The target is a PH domain-containing protein from Inquilinus limosus MP06, possibly a single domain of it: MPDFKHTPEQARAAWVAALRSDAYQQSQGALRDVNYHTEKSSFCCLGVACDVFLKLEGRGEWDCDDYFVVGDYDSSTALPDPVAEWLGLSSSLGRLTEEIDYNSIRVARDLTDLNDSAKYSFGDIADLIEGGKVALSHIPARNQ

The starting design is a 90-residue helical minibinder: DLEKVLKFANKILKEVEEGVSEDLKHVLKALKKMKNYKDMDKYLEELSEEADEEEDEDLYEQLRIIIRSGRRVAKKLKKYEEEEEEEEEQ

This is the structural model for those sequences.
């Protein structure tokens, strides 16, 4: 068992709280985008999770190319494996338990789709996480 | 400048390539050849539509990572092109 300070339930609750706060500006495509001149940072919903992990677990770091690095794992576009494990997610992209239609011909299959393509707000995404719509690693879907 | 953007693109796409099946390496090659925002954005949208229909979950996830990495590159190309246009106007 990883030596995390928080349970996955506590981790997801902190992520939801962060998404609902005014602490993070939303962006698309990457975990984090830092404007060097203004020093402003923006995050996708998964990037918020990485930053919450850093603050609560005291582990990981952002590098100069906006990769989030935890030990030997790194990514700029998906959760590094330790962060996904910390959250109890089955997918580094935040796979949804069921696809979500967001226009007449497109579907979203994970949180990155919702954040990037469907233009869901952080509040919308927080509601989905809290409502059990993001697939967890320990419980298979029962209504298949 | 453009050379800096292309070096960034090579880094990002090469790191993705390490986790990508042979079936999708042609996508990475195509992205590496693109030198302007409009062409790359169009191709990435076509890939996104293809990913919606992908039944193999591993290929789907690999496509999504490629698309997001490509959008990082496209964003820098767009910024470069906007800065070049501003310089020509001054």

The site is largely polar, with target aspartates 33, 65, 110, 113 and 116, arginines 95, 106 and 109, and nonpolar surface at A30, Y67 and L93. The binder meets it with helices 1, 3 and 4. All structures and binding effects here are computed, and however plausible, none is measured. Each step mutates the best design so far and is compared with it.

## Step 1: R72K

Binder R72, in helix 4, rests against target A30 and S76 and hydrogen-bonds to S76 and the D65 backbone. Lysine is disfavored by the calculation. It keeps both hydrogen bonds but leaves A30, suggesting that arginine's broad guanidinium group fits better.

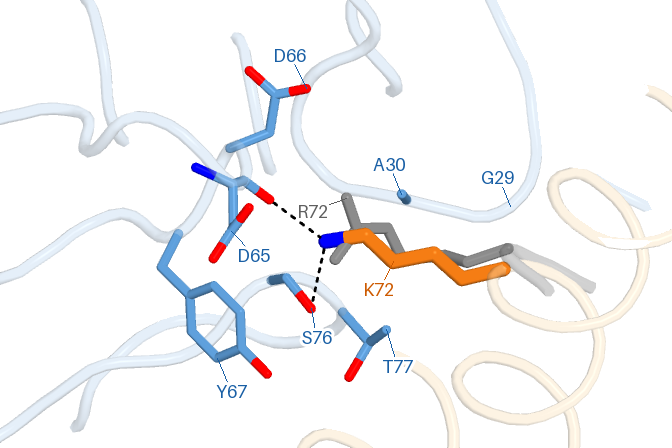
R72K near target A30, D65 and S76, with the old side chain gray, the new one orange and target residues blue. Throughout, dashed lines are the polar contacts of just the one model drawn; some don't hold up in repeat predictions, and the text doesn't count them.

## Step 2: I12V

Binder I12, in helix 1, packs against target Y67. Shortening it is predicted to be neutral, and isoleucine stays. Valine only grazes the ring, so this contact seems to contribute little here.

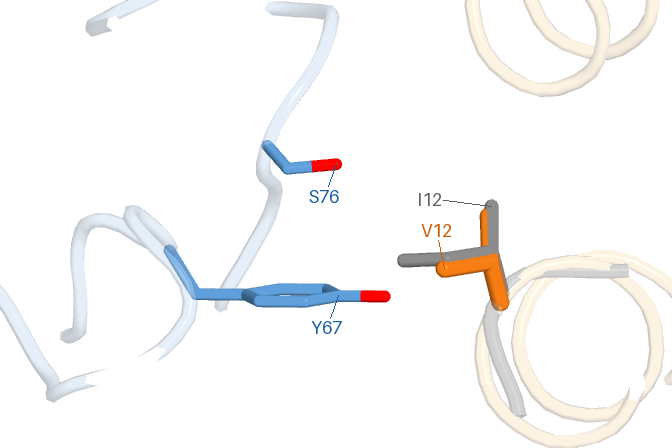
I12V beside target Y67 and S76.

## Step 3: D52T

Binder D52, in helix 3, forms a salt bridge with target R106 and a backbone hydrogen bond with R109. Computed binding is essentially unchanged, and aspartate stays. Threonine keeps only the backbone bond, so the salt bridge appears dispensable.

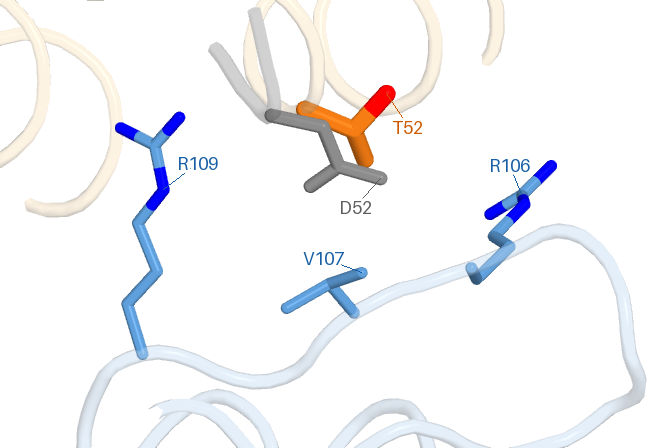
D52T with target R106 and R109.

## Step 4: R64P

Binder R64, in helix 4, touches target L93, hydrogen-bonds to T112 and pairs with D113 and D116. The proline variant is a far poorer predicted binder, with no reliable placement on the target. Proline removes the charge and probably distorts the helix.

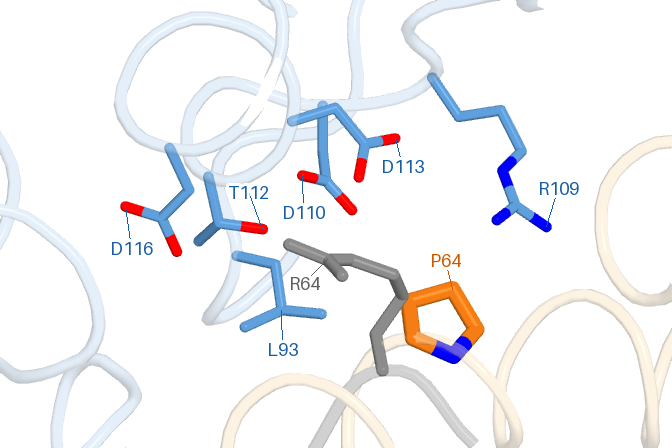
R64P with target L93, T112, D113 and D116.

## Step 5: A51E, I65V, R72M

Binder A51, in helix 3, makes a backbone hydrogen bond with target R109. In helix 4, I65 brushes target T77 and L93, and R72 bonds to D65 and S76. Computed binding drops sharply, and the complex is uncertain. Methionine cannot replace arginine's hydrogen bonds, though any of the three mutations could contribute.

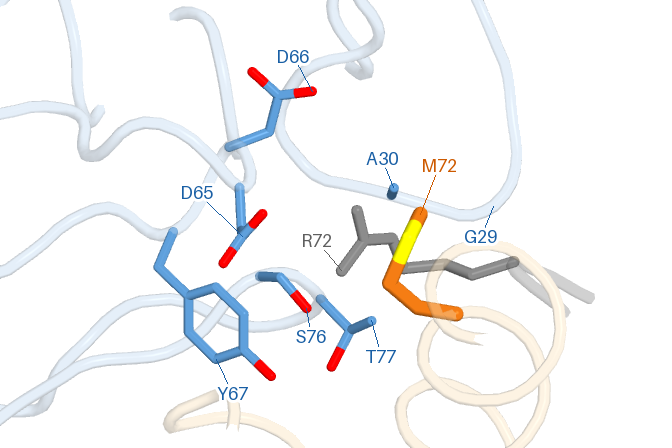
R72M with target A30, D65 and S76.

## Step 6: K11R, E61D, K79Y

Binder K11, in helix 1, pairs with target D65 and lies against Y67. In helix 4, E61 touches target L93, while K79 has no lasting partner. The combination is favored by the calculation and becomes the best design so far.

R11 reaches three target aspartates, D63, D65 and D74, and Y79 meets target Y36. Binder D61 keeps L93 but approaches the like-charged D110. Wider charge pairing and aromatic packing are both plausible causes, and neither is isolated.

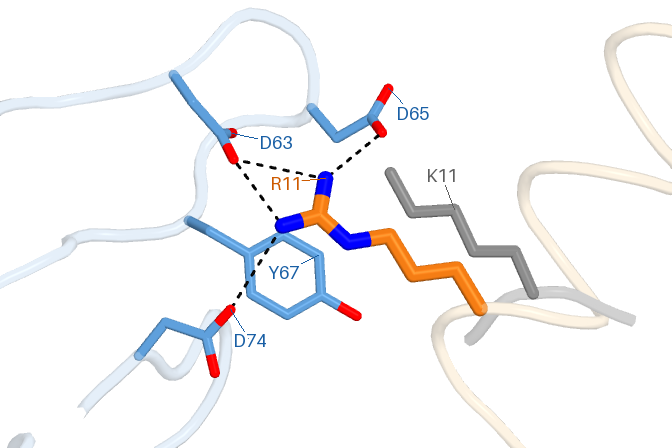
K11R with target D63, D65, Y67 and D74.

## Step 7: R72K

Binder R72 now touches target T77 alongside its earlier partners. Lysine again gives a poorer predicted binder. This time it keeps only target A30 and loses both hydrogen bonds; the missing contacts differ from step 1, but both results suggest an incomplete fit.

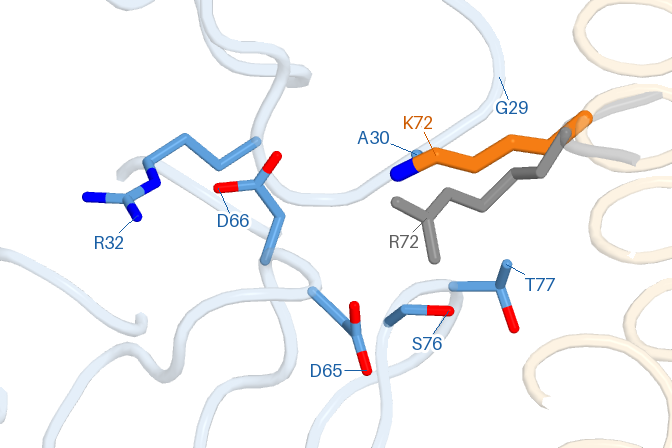
R72K with target A30, D65, S76 and T77.

## Step 8: E53R, K75M

Binder E53, in helix 3, skims target R109, and K75, in helix 4, pairs with target D33. The mutations are predicted to be strongly deleterious. Neither new residue holds a contact, and binder R64 loses target D116. Lost salt bridges may be responsible, as may added positive charge near the target's arginines.

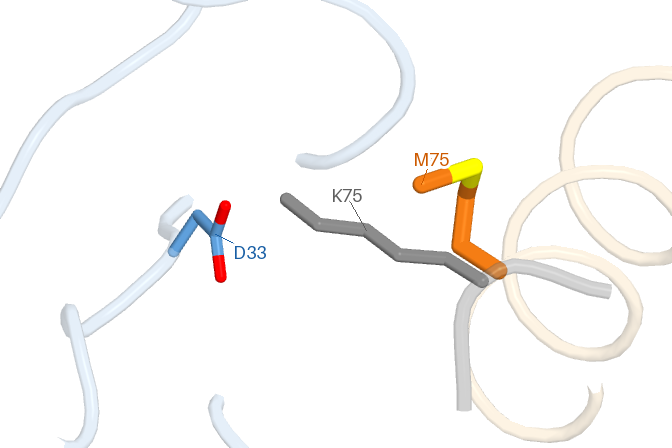
K75M beside target D33.

## Step 9: E15A, E45D, R68A

Binder E15, in helix 1, hydrogen-bonds to target Y67, and E45, in helix 3, pairs with R106. Binder R68, in helix 4, bonds to the target's G29 and T77 backbones, touches T112 and pairs with D116. The variant is far inferior by the score and has no dependable binding mode. Removing R68's network is a likely cause, though untested alone.

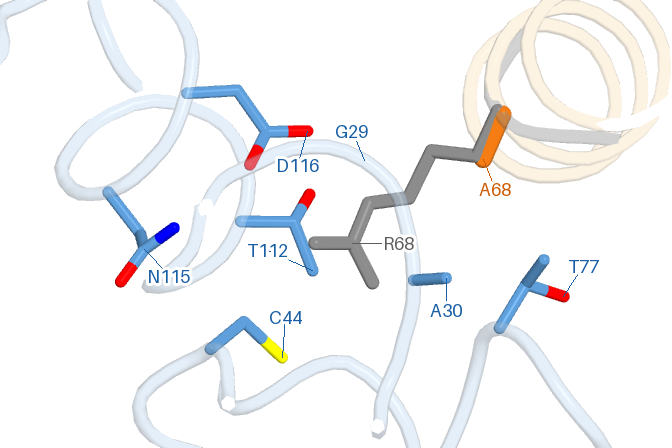
R68A, overlaid on the earlier design's pose, with target G29, T77, T112 and D116.

## Step 10: R64T

Binder R64 engages target T112, D113 and D116. With threonine, computed binding goes down steeply. T64 touches only target L93, and binder S48 and D52 lose their hold on R106. In this background, the lost charge pairs seem to unsettle neighboring contacts too.

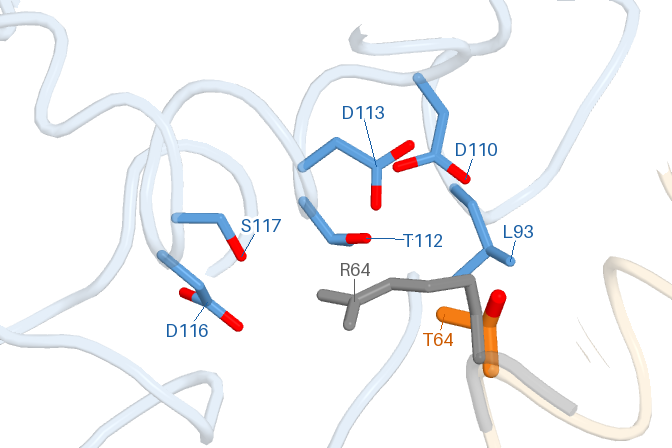
R64T with target L93, T112, D113 and D116.

## Step 11: Y60L, D61N

In helix 4, binder Y60 lies against target R109 and hydrogen-bonds to D113, while D61 touches L93. The calculation strongly disfavors the pair. L60 keeps R109 but cannot bond to D113, N61 trades L93 for a hydrogen bond to target S91, and binder R64 loses D116. Weakened contact with the two aspartates may explain the drop.

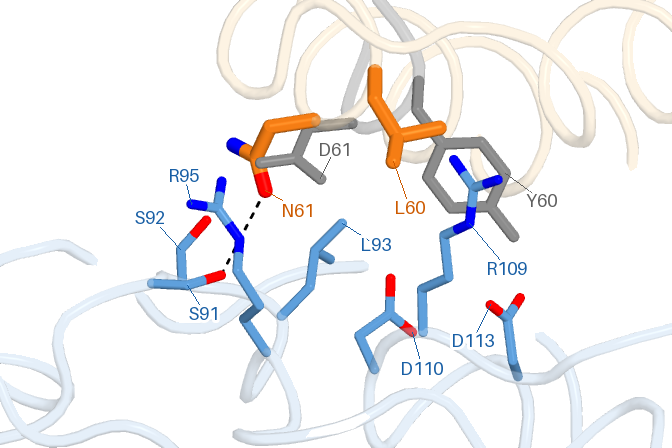
Y60L and D61N with target S91, L93, R109 and D113.

## Step 12: I12V

Binder I12 still sits against target Y67, now alongside R11. The valine variant is a better predicted binder and is carried forward. V12 also packs on Y67, so the contacts do not explain the gain or its difference from step 2.

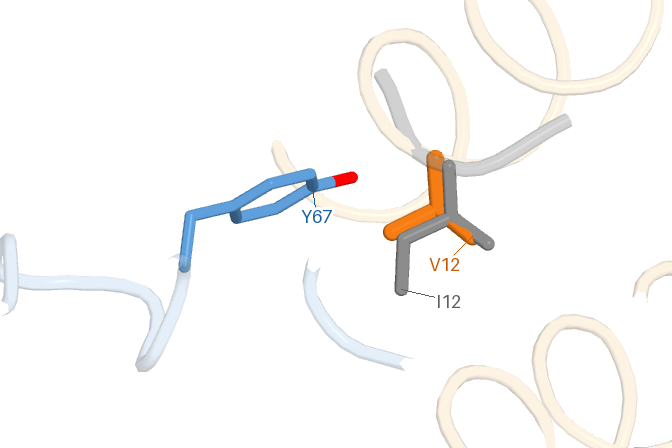
I12V beside target Y67.

## Step 13: L28V, R71M

Neither binder L28, in helix 2, nor R71, in helix 4, touches the target consistently. Computed binding goes up, and both mutations are kept. V28 remains outside the interface, while M71 settles against target Q28 and G29. A flexible nonpolar chain may suit that loop, although an indirect effect of L28V remains possible.

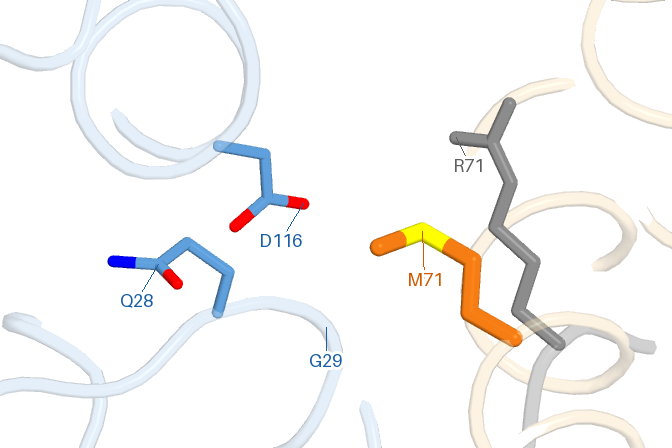
R71M with target Q28, G29 and D116.

## Step 14: K38E, R64T

Binder K38, in helix 3, has no regular partner, whereas R64 holds target T112, D113 and D116. Together the mutations are predicted to be neutral and are not adopted. T64 again touches only target L93, and E38 gains no contact. The contacts leave the contrast with step 10 unexplained; K38E or the intervening mutations may compensate.

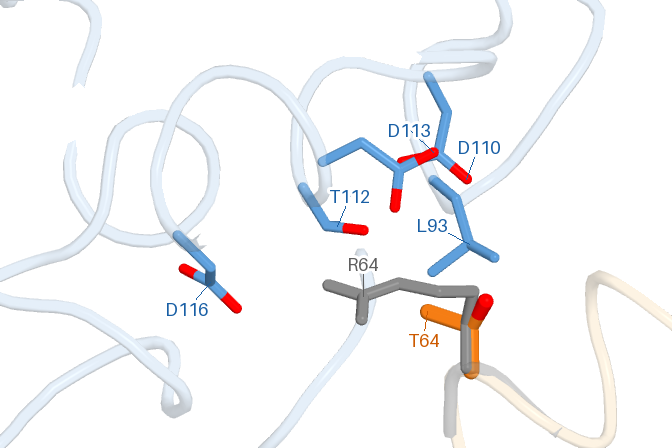
R64T with target L93, T112, D113 and D116.

## Step 15: E54I

Binder E54, in the loop before helix 4, makes a backbone hydrogen bond with target R109. The score barely moves, and glutamate stays. Isoleucine preserves the bond, consistent with a contact that needs no particular side chain.

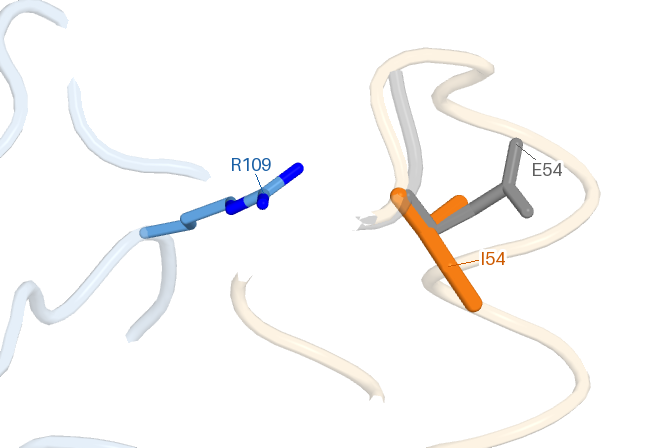
E54I beside target R109.

## Step 16: Y60R, R64T, R72K

Binder Y60 contacts target R109 and D113, R64 holds T112, D113 and D116, and R72 meets A30, D65 and S76. This variant is inferior by the score. R60 pairs with target D113 but crowds the positive R109, T64 touches only L93, and K72 loses the S76 hydrogen bond. The new salt bridge apparently fails to offset these costs.

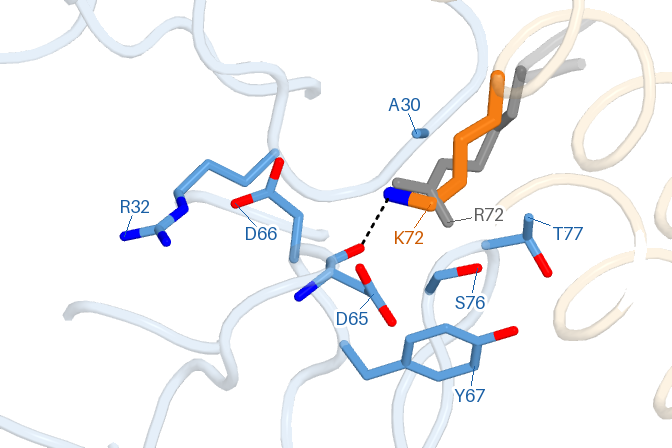
R72K with target A30, D65 and S76.

## Step 17: R64T, R72K

The same two binder arginines, facing target D113 and S76 respectively, change while Y60 remains. The pair is predicted to be deleterious, so Y60R is not needed for a decline. T64 and K72 shed the same contacts as in step 16, and binder Y79 replaces K75 at target D33. The decline fits the earlier R72K results, but R64T may share in it.

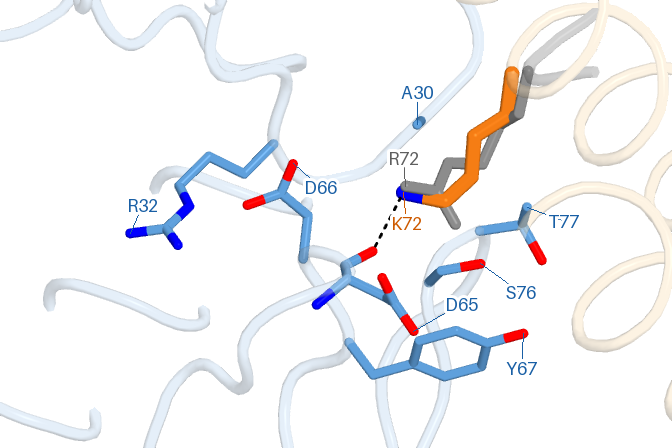
R72K near target A30, D65, S76 and T77.

## Step 18: F8H, R68Y, S69N

Binder F8, in helix 1, rests on target D65. In helix 4, R68 links target G29, T77, T112 and D116, while S69 lightly touches T77. Computed binding falls greatly, and no trustworthy pose emerges. Tyrosine probably cannot reproduce R68's charged network, although the other mutations may also matter.

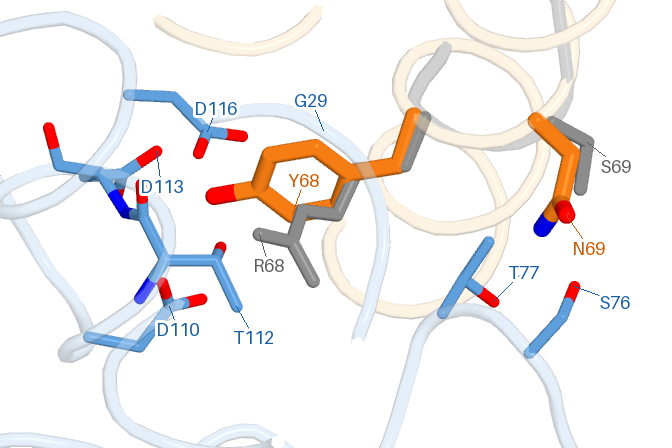
R68Y and S69N, overlaid on the earlier design's pose, with target G29, T77, T112 and D116.

## The resulting design

The best design overall comes from step 13 and carries K11R, I12V, L28V, E61D, R71M and K79Y. It is a far better predicted binder than the start, with a confidently modelled interface.

Its sequence is: DLEKVLKFANRVLKEVEEGVSEDLKHVVKALKKMKNYKDMDKYLEELSEEADEEEDEDLYDQLRIIIRSGMRVAKKLKYYEEEEEEEEEQ

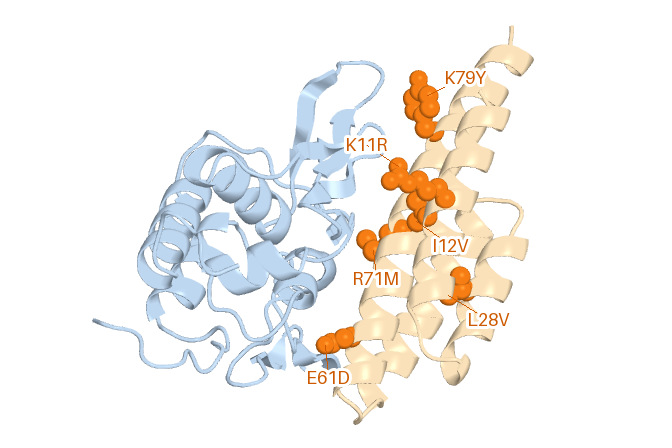
The final complex, with the target pale blue, the binder pale orange and the mutated side chains as orange spheres.

## What the target wants

The predictions favor a binder whose helix 4 presents long, positive side chains to the target's aspartates and loop backbone. Binder R72, at target A30, D65 and S76, is preferred even to lysine. R68, at target G29, T77 and D116, and K75, at D33, appear worth keeping, though both are changed only in combinations. R64 suits target D113 and D116, but its importance depends on the background.

Around these, the favored design places binder Y60 against target R109 and D113, M71 against Q28 and G29, and R11 by D63 and D65. Binder position 12 takes a small nonpolar residue near target Y67. Binder positions 52 and 54 tolerate the uncharged replacements tried, which preserve backbone bonds to target R109.

The calculations argue against proline within helix 4 and against stripping its charged and hydrogen-bonding groups. More tentatively, they disfavor added positive charge beside target R109.